# Changing a nanobody's interface with a bacterial Hsp90 activator homologue

The target was a bacterial Activator of Hsp90 ATPase homologue 1/2-like C-terminal domain-containing protein.

Target sequence: MNANNTSTADREIRVTRIFDAPRDLVFRMWTDPEHVIHWWGPKGFTNTFETMDVKPGGIWKFIMHGPDGTDYPNLIVFLEVVRPEKLVYKHGSDMKDHPGDFHVTVLFSEQNGKTILDMTMLFNTAQQRNETVEKYGAIEGLNQTMDRLVEYLAKQKG

Starting nanobody, numbered sequentially: QLQLVESGGGLVQAGGSLRLSCTASGSSDYMGWFRQGPGKEREFVASISSDGGSIYYADSVKGRFTISRDNAKNTLYLQMNSLKSEDTAVYYCAAIKVAGTGYRSIHWGKGTRVTVSS

Predicted complex (target, then binder):
Amino acid sequence: MNANNTSTADREIRVTRIFDAPRDLVFRMWTDPEHVIHWWGPKGFTNTFETMDVKPGGIWKFIMHGPDGTDYPNLIVFLEVVRPEKLVYKHGSDMKDHPGDFHVTVLFSEQNGKTILDMTMLFNTAQQRNETVEKYGAIEGLNQTMDRLVEYLAKQKG
Amino acid sequence: QLQLVESGGGLVQAGGSLRLSCTASGSSDYMGWFRQGPGKEREFVASISSDGGSIYYADSVKGRFTISRDNAKNTLYLQMNSLKSEDTAVYYCAAIKVAGTGYRSIHWGKGTRVTVSS
């Protein structure tokens, strides 16, 4: 049974990944702008950062550059930062109650020198969750992003 | 970059109607209206997907406002009926793009002012 397909998960996308790296390193890849800029986004995307302030209430403002030349200005608001084990952030805007906004919880744990990463994306409605998955390919794009992190971590270890 | 130009704002009496328009220079996955009243945070009003199949409204406007779009003209509309004083705000057109990860971005217009008088 896939962990992201439980009967109560109709508003969620859940992903568990194992990285062959210590937790502190994986957490830094997610929170250090000098690192996250290199792996963030699906295959073919690049990034330009305006600011990345990783603290509760902090703003991560950046532009994702799609492989077709389309630019995606983005804003993320960090809600919780517990180094090195937890991030919670809102993806979308600083506006109240936008139906397309979603919250992300990322949990980092370590076993035998490896990192277990549990990511939950929580949407306001099942309809929004399903459109993001089915119409926009969110699971495929998320997997590509995680694969880029795997690649990037391999380069960091040398 | 995507450009958004709003029009149709103005002064209207309570109980009246007003229609806002927004013309976009490019494509998006959703377009929508947001508003910011005096001393308040910007808040969601309504949105519609590019194929028209997904329409969302804030509770405060359901039954009074209708969002629609004309894809041939790349234009978004907001028909506002039964206007109340609390609808007084600057109304912003927004274009929302979705990346393949499900991450989203919002481009904003400059806004058009709606004032509802008693």

All structures and binding effects described here were computed, not measured.

## The binder's CDR3 loop

Under V98P and T101F, both in CDR3, predicted affinity went down relative to the starting design, which remained the incumbent, or best design so far. Binder V98 had rested against target Y136, and binder T101 against target P42 and G141. The variant could not be placed reliably on the target. Proline restricts the backbone and phenylalanine adds bulk, so either could have disturbed the loop.

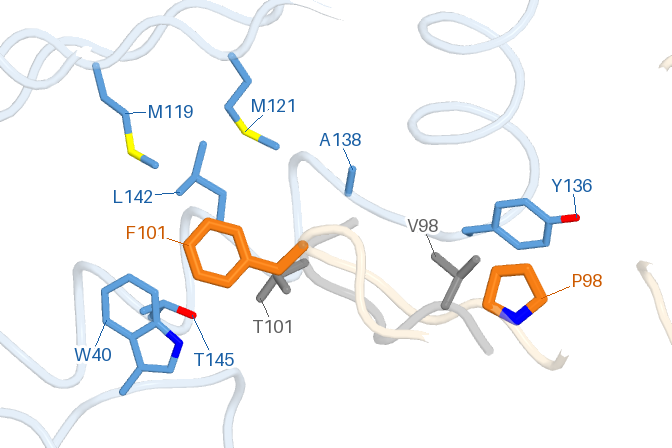
Binder V98P and T101F near target W40, Y136 and L142, with old side chains gray, new ones orange and target residues blue. In every panel, a dashed line is a polar contact in that particular model; the text follows the consensus of the predictions, so the two can differ.

The next trial paired D29S in CDR1 with G102H in CDR3, and the predicted call was reduced binding. Binder D29 had leaned on target Y136, while binder G102 only grazed target T132 and A138. No dependable pose emerged. A histidine ring may have been hard to accommodate where there had been no side chain.

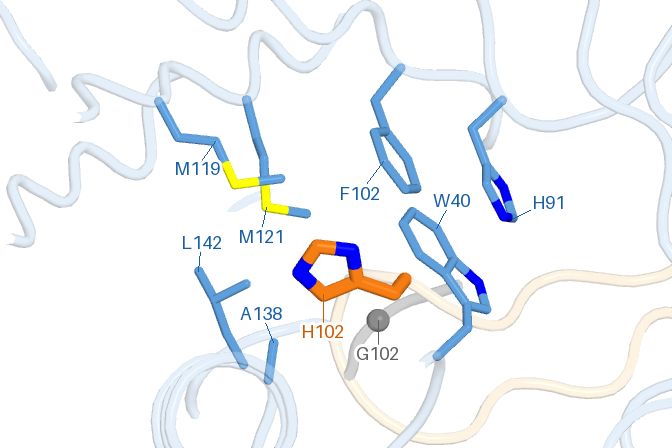
Binder G102H, overlaid on the earlier pose, near target W40, H91 and F102.

What G102E and S105G produced was weaker predicted binding. Binder S105 had sat against target Y72 and P73, and the variant's contacts were uncertain. Glutamate at binder 102 would have brought a charge near the hydrophobic target F102 and L142, while glycine at 105 could have loosened the loop.

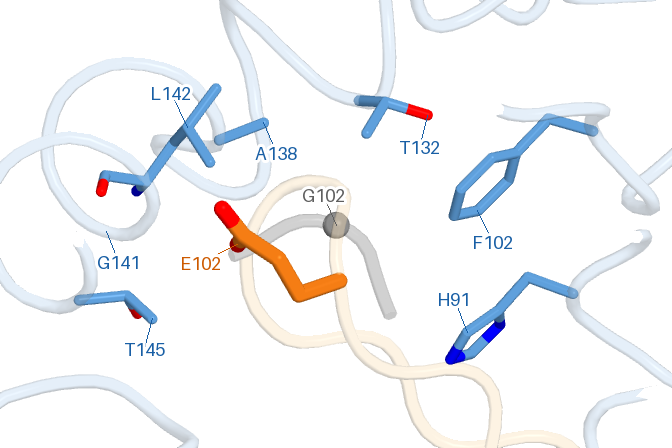
Binder G102E, overlaid on the earlier pose, near target F102, A138 and L142.

When K97V and G100I went into the binder's CDR3, predicted affinity fell sharply. Binder K97 had lain against target T70 and Y72, and binder G100 had skimmed target P42, G141 and the stretch from Y136 to A138. With no convincing complex to inspect, the cause stayed open: valine lacks lysine's reach and charge, and isoleucine may have crowded a close backbone approach.

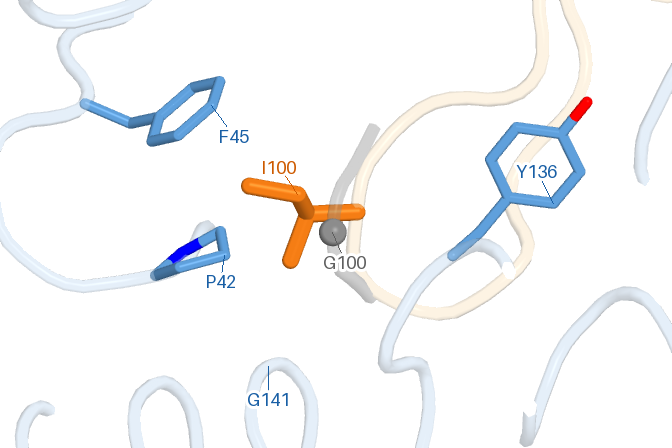
Binder G100I beside target P42, F45, Y136 and G141.

Under G100K and S105I, modelled affinity went down. Both changes enlarged small binder residues, one near target Y136 and the other against target Y72 and P73. Crowding was a plausible cause, although the variant's position was too uncertain to show it.

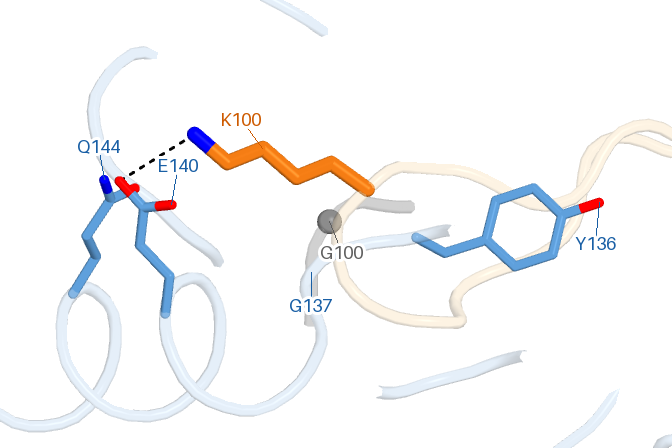
Binder G100K with target Y136, G137, E140 and Q144.

## CDR1, CDR2 and the flanks of CDR3

For Y56F at the edge of CDR2 and R104G in CDR3, the prediction was much reduced binding. Binder Y56 had nestled among target P99, Q127 and Q128 and hydrogen-bonded to Q127 and E131. Binder R104 had hydrogen-bonded to the backbone of the target's G100. Both changes stripped away polar groups and no reliable pose remained, but the trial could not say which loss mattered.

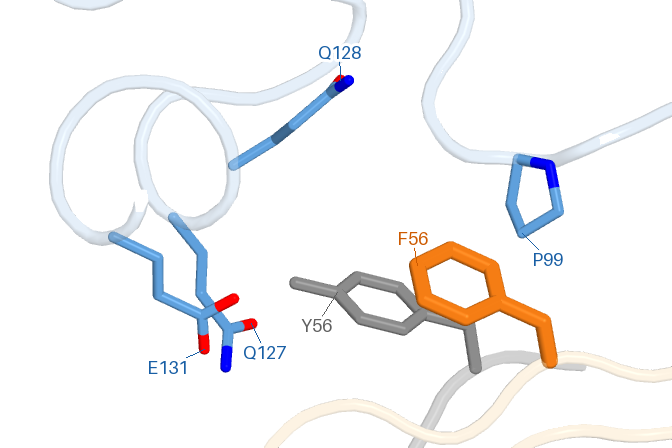
Binder Y56F among target P99, Q127, Q128 and E131.

D29S with I106V, late in CDR3, produced essentially unaltered binding in the model, and neither was kept. Binder S29 only brushed target Y136, and V106 retained a faint contact with target M95 while losing the one with P73. Elsewhere, binder K97 gained a salt bridge to target D68 and a hydrogen bond to T70. Tolerance of D29S here pointed toward G102H as the earlier problem.

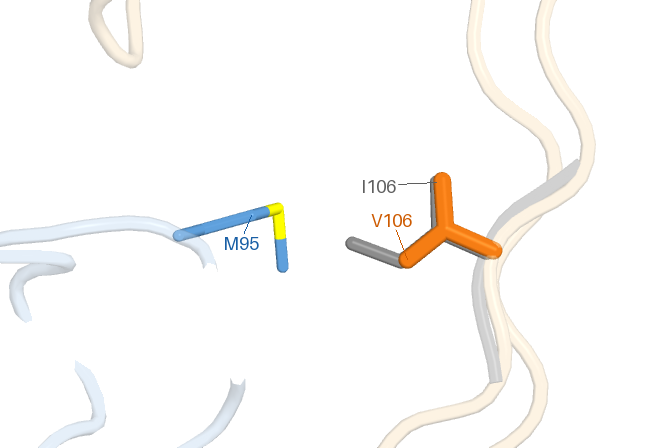
Binder I106V beside target M95, with the old binder overlaid on the new pose.

When Y30F in CDR1 and Y103H in CDR3 were introduced, predicted affinity held, and the incumbent stayed. Lacking the hydroxyl, binder F30 lost the hydrogen bond to target E131 but lay against both E131 and Y136. Binder H103 kept the contact with target H91 and exchanged target F102 for Y72 and N74. Retaining a ring at each site may have been enough in this setting.

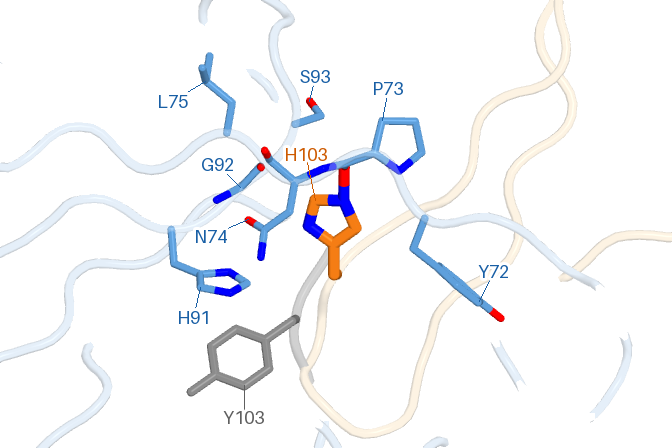
Binder Y103H near target Y72, N74 and H91.

Under S47R, in the framework just before CDR2, and K97V, computed affinity dropped steeply. Binder S47 had made no lasting target contact, whereas K97 had met target T70 and Y72. The variant had no trustworthy pose. Both trials containing K97V had now gone badly, which suggested that the lysine mattered, though neither tested it alone.

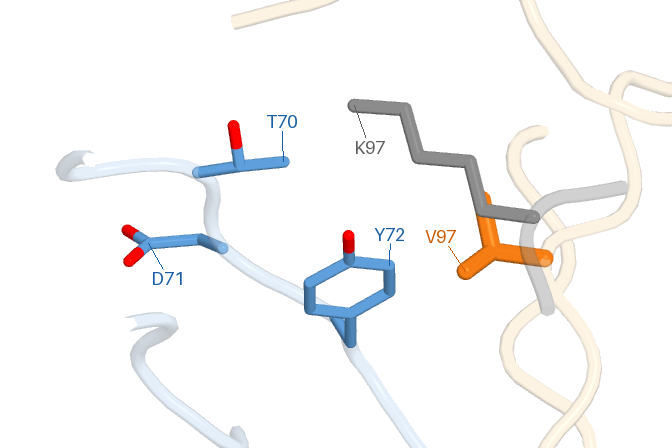
Binder K97V, overlaid on the earlier pose, beside target T70, D71 and Y72.

The predicted call on S54Y and Y56N, around CDR2, was no real effect on binding, so they were not adopted. Binder Y54 replaced serine's hydrogen bond to target E131 with packing against Q127 and E131, while N56 held none of tyrosine's contacts. Binder T101 also reached target L142, and binder Y30 left target Y136. The new ring may have compensated for the one removed.

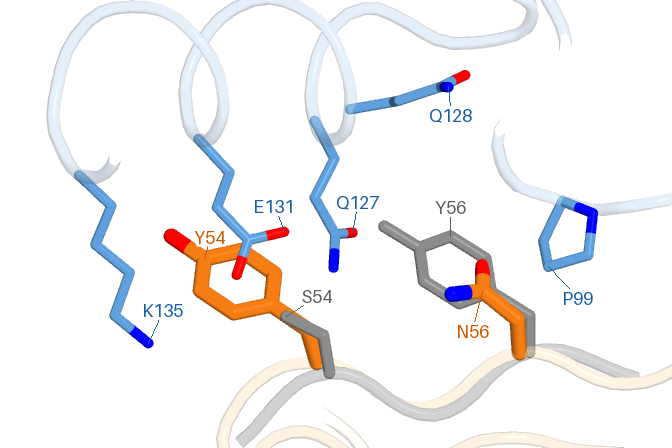
Binder S54Y and Y56N with target Q127, Q128, E131 and K135.

## The target surface around F102 and H98

What T101I and R104Y produced was tighter predicted binding, and this variant became the incumbent. Where binder T101 had touched target P42 and G141, I101 settled among target F102, M121, F123, T132, A138 and L142. That largely hydrophobic patch plausibly suited isoleucine better than polar threonine.

Binder Y104 gave up arginine's hydrogen bond to the backbone of target G100, but rested on target H98 and G100 and hydrogen-bonded to Q128. Binder K97 also gained a salt bridge to target D68 and a hydrogen bond to T70, so the benefit could have had several sources.

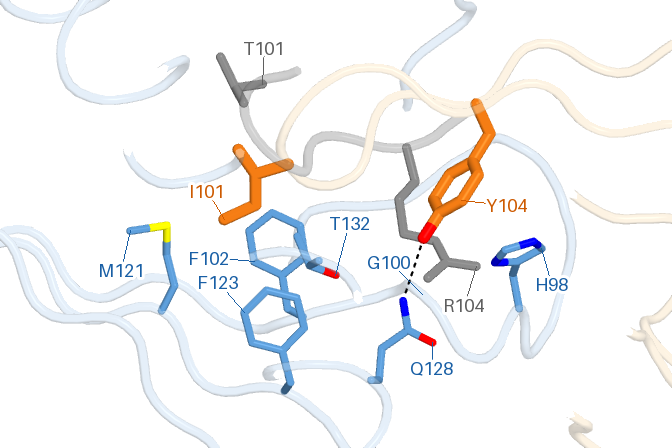
Binder T101I and R104Y with target H98, F102, M121, F123 and Q128.

When Y103F and S105F were put into this incumbent, predicted affinity fell a long way. Binder Y103 had been surrounded by target P42, M64, Y72, N74 and H91, and binder S105 had hydrogen-bonded to the backbone of target D71. The variant could not be positioned with confidence. Losing either hydroxyl, or forcing a ring into serine's space beside target Y72, could have been responsible.

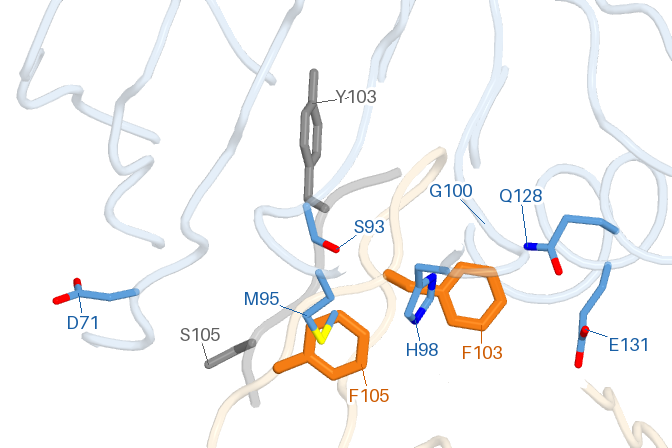
Binder Y103F and S105F, overlaid on the earlier pose, with target D71, S93, M95 and H98.

Under S47I and the reversion Y104R, modelled affinity went up, and both were carried forward. Binder I47 reached target P99, giving a previously idle position a nonpolar contact. Binder R104 stayed against target H98 and G100, recovered the backbone hydrogen bond and formed a salt bridge with target D101. Binder R42 also met target M95. These gains apparently outweighed binder I101 slipping away from target F123 and T132.

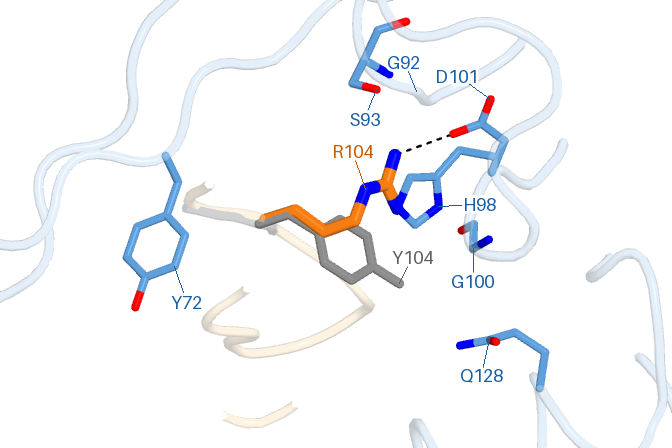
Binder Y104R near target S93, H98, G100 and D101.

## Around target Y72 and Y136

For Y30W in CDR1 and A99F in CDR3, the prediction was about the same binding, which left the incumbent in place. Binder F99 extended alanine's contact with target Y72 to P42 and F45, and binder W30 hydrogen-bonded to target Y136 instead of E131. However, binder Y56 lost a hydrogen bond to target Q128 and binder R104 lost its salt bridge, perhaps cancelling the extra packing.

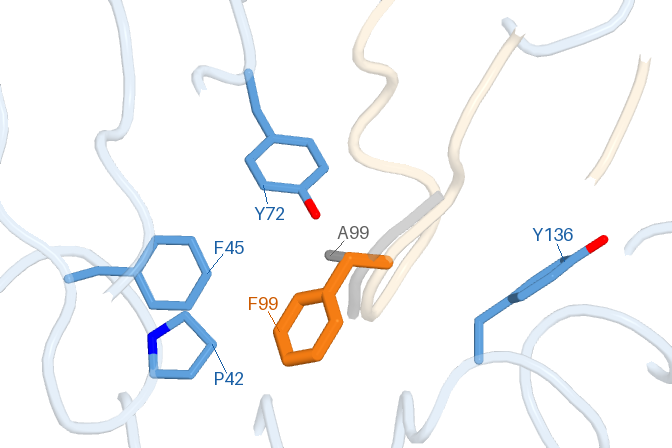
Binder A99F among target P42, F45, Y72 and Y136.

I55Y in CDR2, together with Y103H, produced weaker computed binding. Binder I55 had had no stable target partner, and Y55 only just reached target Q127. Binder H103 kept packing against target M64, Y72 and H91 and hydrogen-bonded to N74 and H91, but lost P42. The contacts did not clearly explain the decline, especially as Y103H had been tolerated in another pairing.

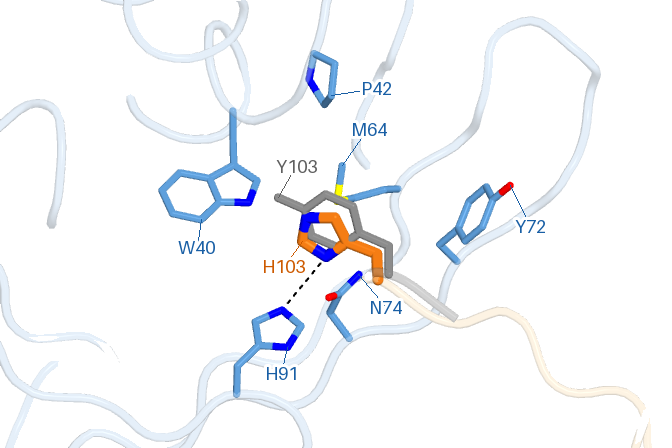
Binder Y103H with target P42, M64, Y72, N74 and H91.

When V98I and A99Q went into CDR3, predicted affinity rose, giving a new incumbent. Binder I98 stayed on target Y136 with a larger nonpolar side chain, and Q99 reached target F45 as well as Y72. Binder R104 added packing against target S93, although binder Y30 and Y56 lost some contacts. Fuller coverage of the target's aromatic rings may have helped, but F99 had also reached F45 without a net gain, so that contact alone was no explanation.

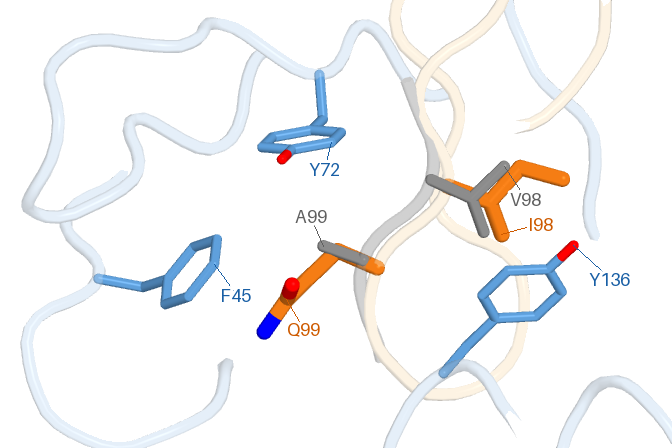
Binder V98I and A99Q beside target F45, Y72 and Y136.

Under R104Y and S105Y, expected affinity went down, and both were discarded. The loop appeared to rearrange: binder 104 left target S93, H98, G100 and D101 for M64, Y72, N74 and H91, while binder 105 moved from target D71 and Y72 to M95 and H98. The salt bridge from binder D51 to target K135 disappeared, as did hydrogen bonds from binder S54 to target E131 and binder G100 to target Y136. Since Y104 had earlier fitted beside target H98, the bulk at 105 was the likelier trigger.

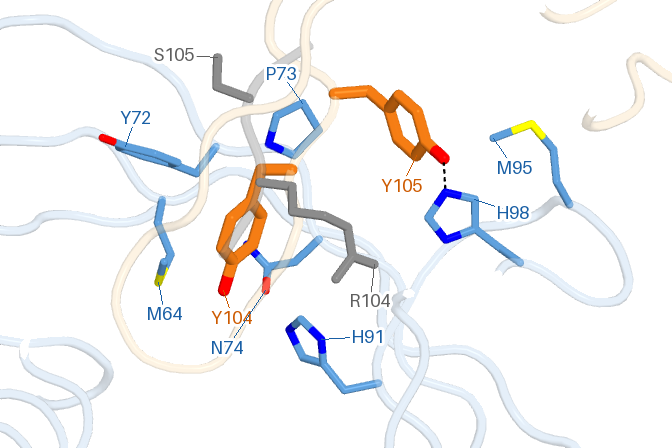
Binder R104Y and S105Y with target M64, Y72, H91, M95 and H98.

## The interface as a whole

The best design carried S47I, V98I, A99Q and T101I. It was predicted to bind far better than the starting nanobody, with moderate confidence in the modelled interface.

Final sequence: QLQLVESGGGLVQAGGSLRLSCTASGSSDYMGWFRQGPGKEREFVAIISSDGGSIYYADSVKGRFTISRDNAKNTLYLQMNSLKSEDTAVYYCAAIKIQGIGYRSIHWGKGTRVTVSS

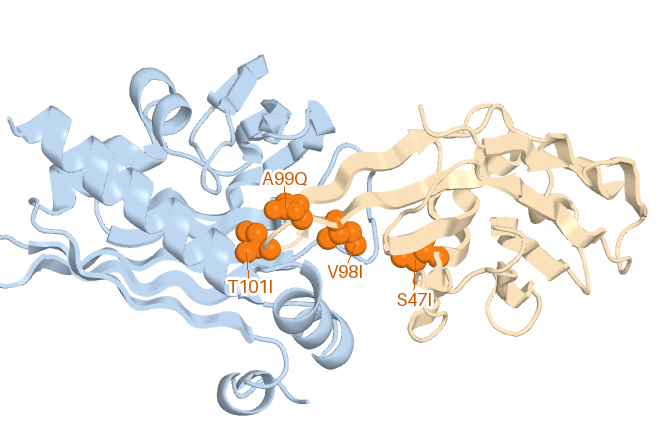
The final complex, with the target pale blue, the binder pale orange and side chains that differ from the start as orange spheres.

The predictions favored a CDR3 that combined hydrophobic packing with polar anchors. That meant an aliphatic side chain at binder 101 against target F102, M121, A138 and L142, another at 98 against target Y136, glutamine at 99 across target F45 and Y72, and tyrosine at 103 against target M64, Y72 and H91. The anchors were binder K97 to target T70, S105 to the backbone of target D71, and R104 to target S93, G100 and D101.

Outside CDR3, the models favored nonpolar binder residues at 34, 44, 47 and 108 over target M95, H98 and P99. They also retained the acidic binder D51 opposite target K135, and the hydroxyl-bearing Y30 and S54 near target E131, though those two positions tolerated other aromatic residues.

The predictions argued against enlarging binder G100 or G102, replacing S105, shortening K97, or introducing proline at 98 or glycine at 104. Every change was tried with a partner, so each of these single-position preferences remained an inference.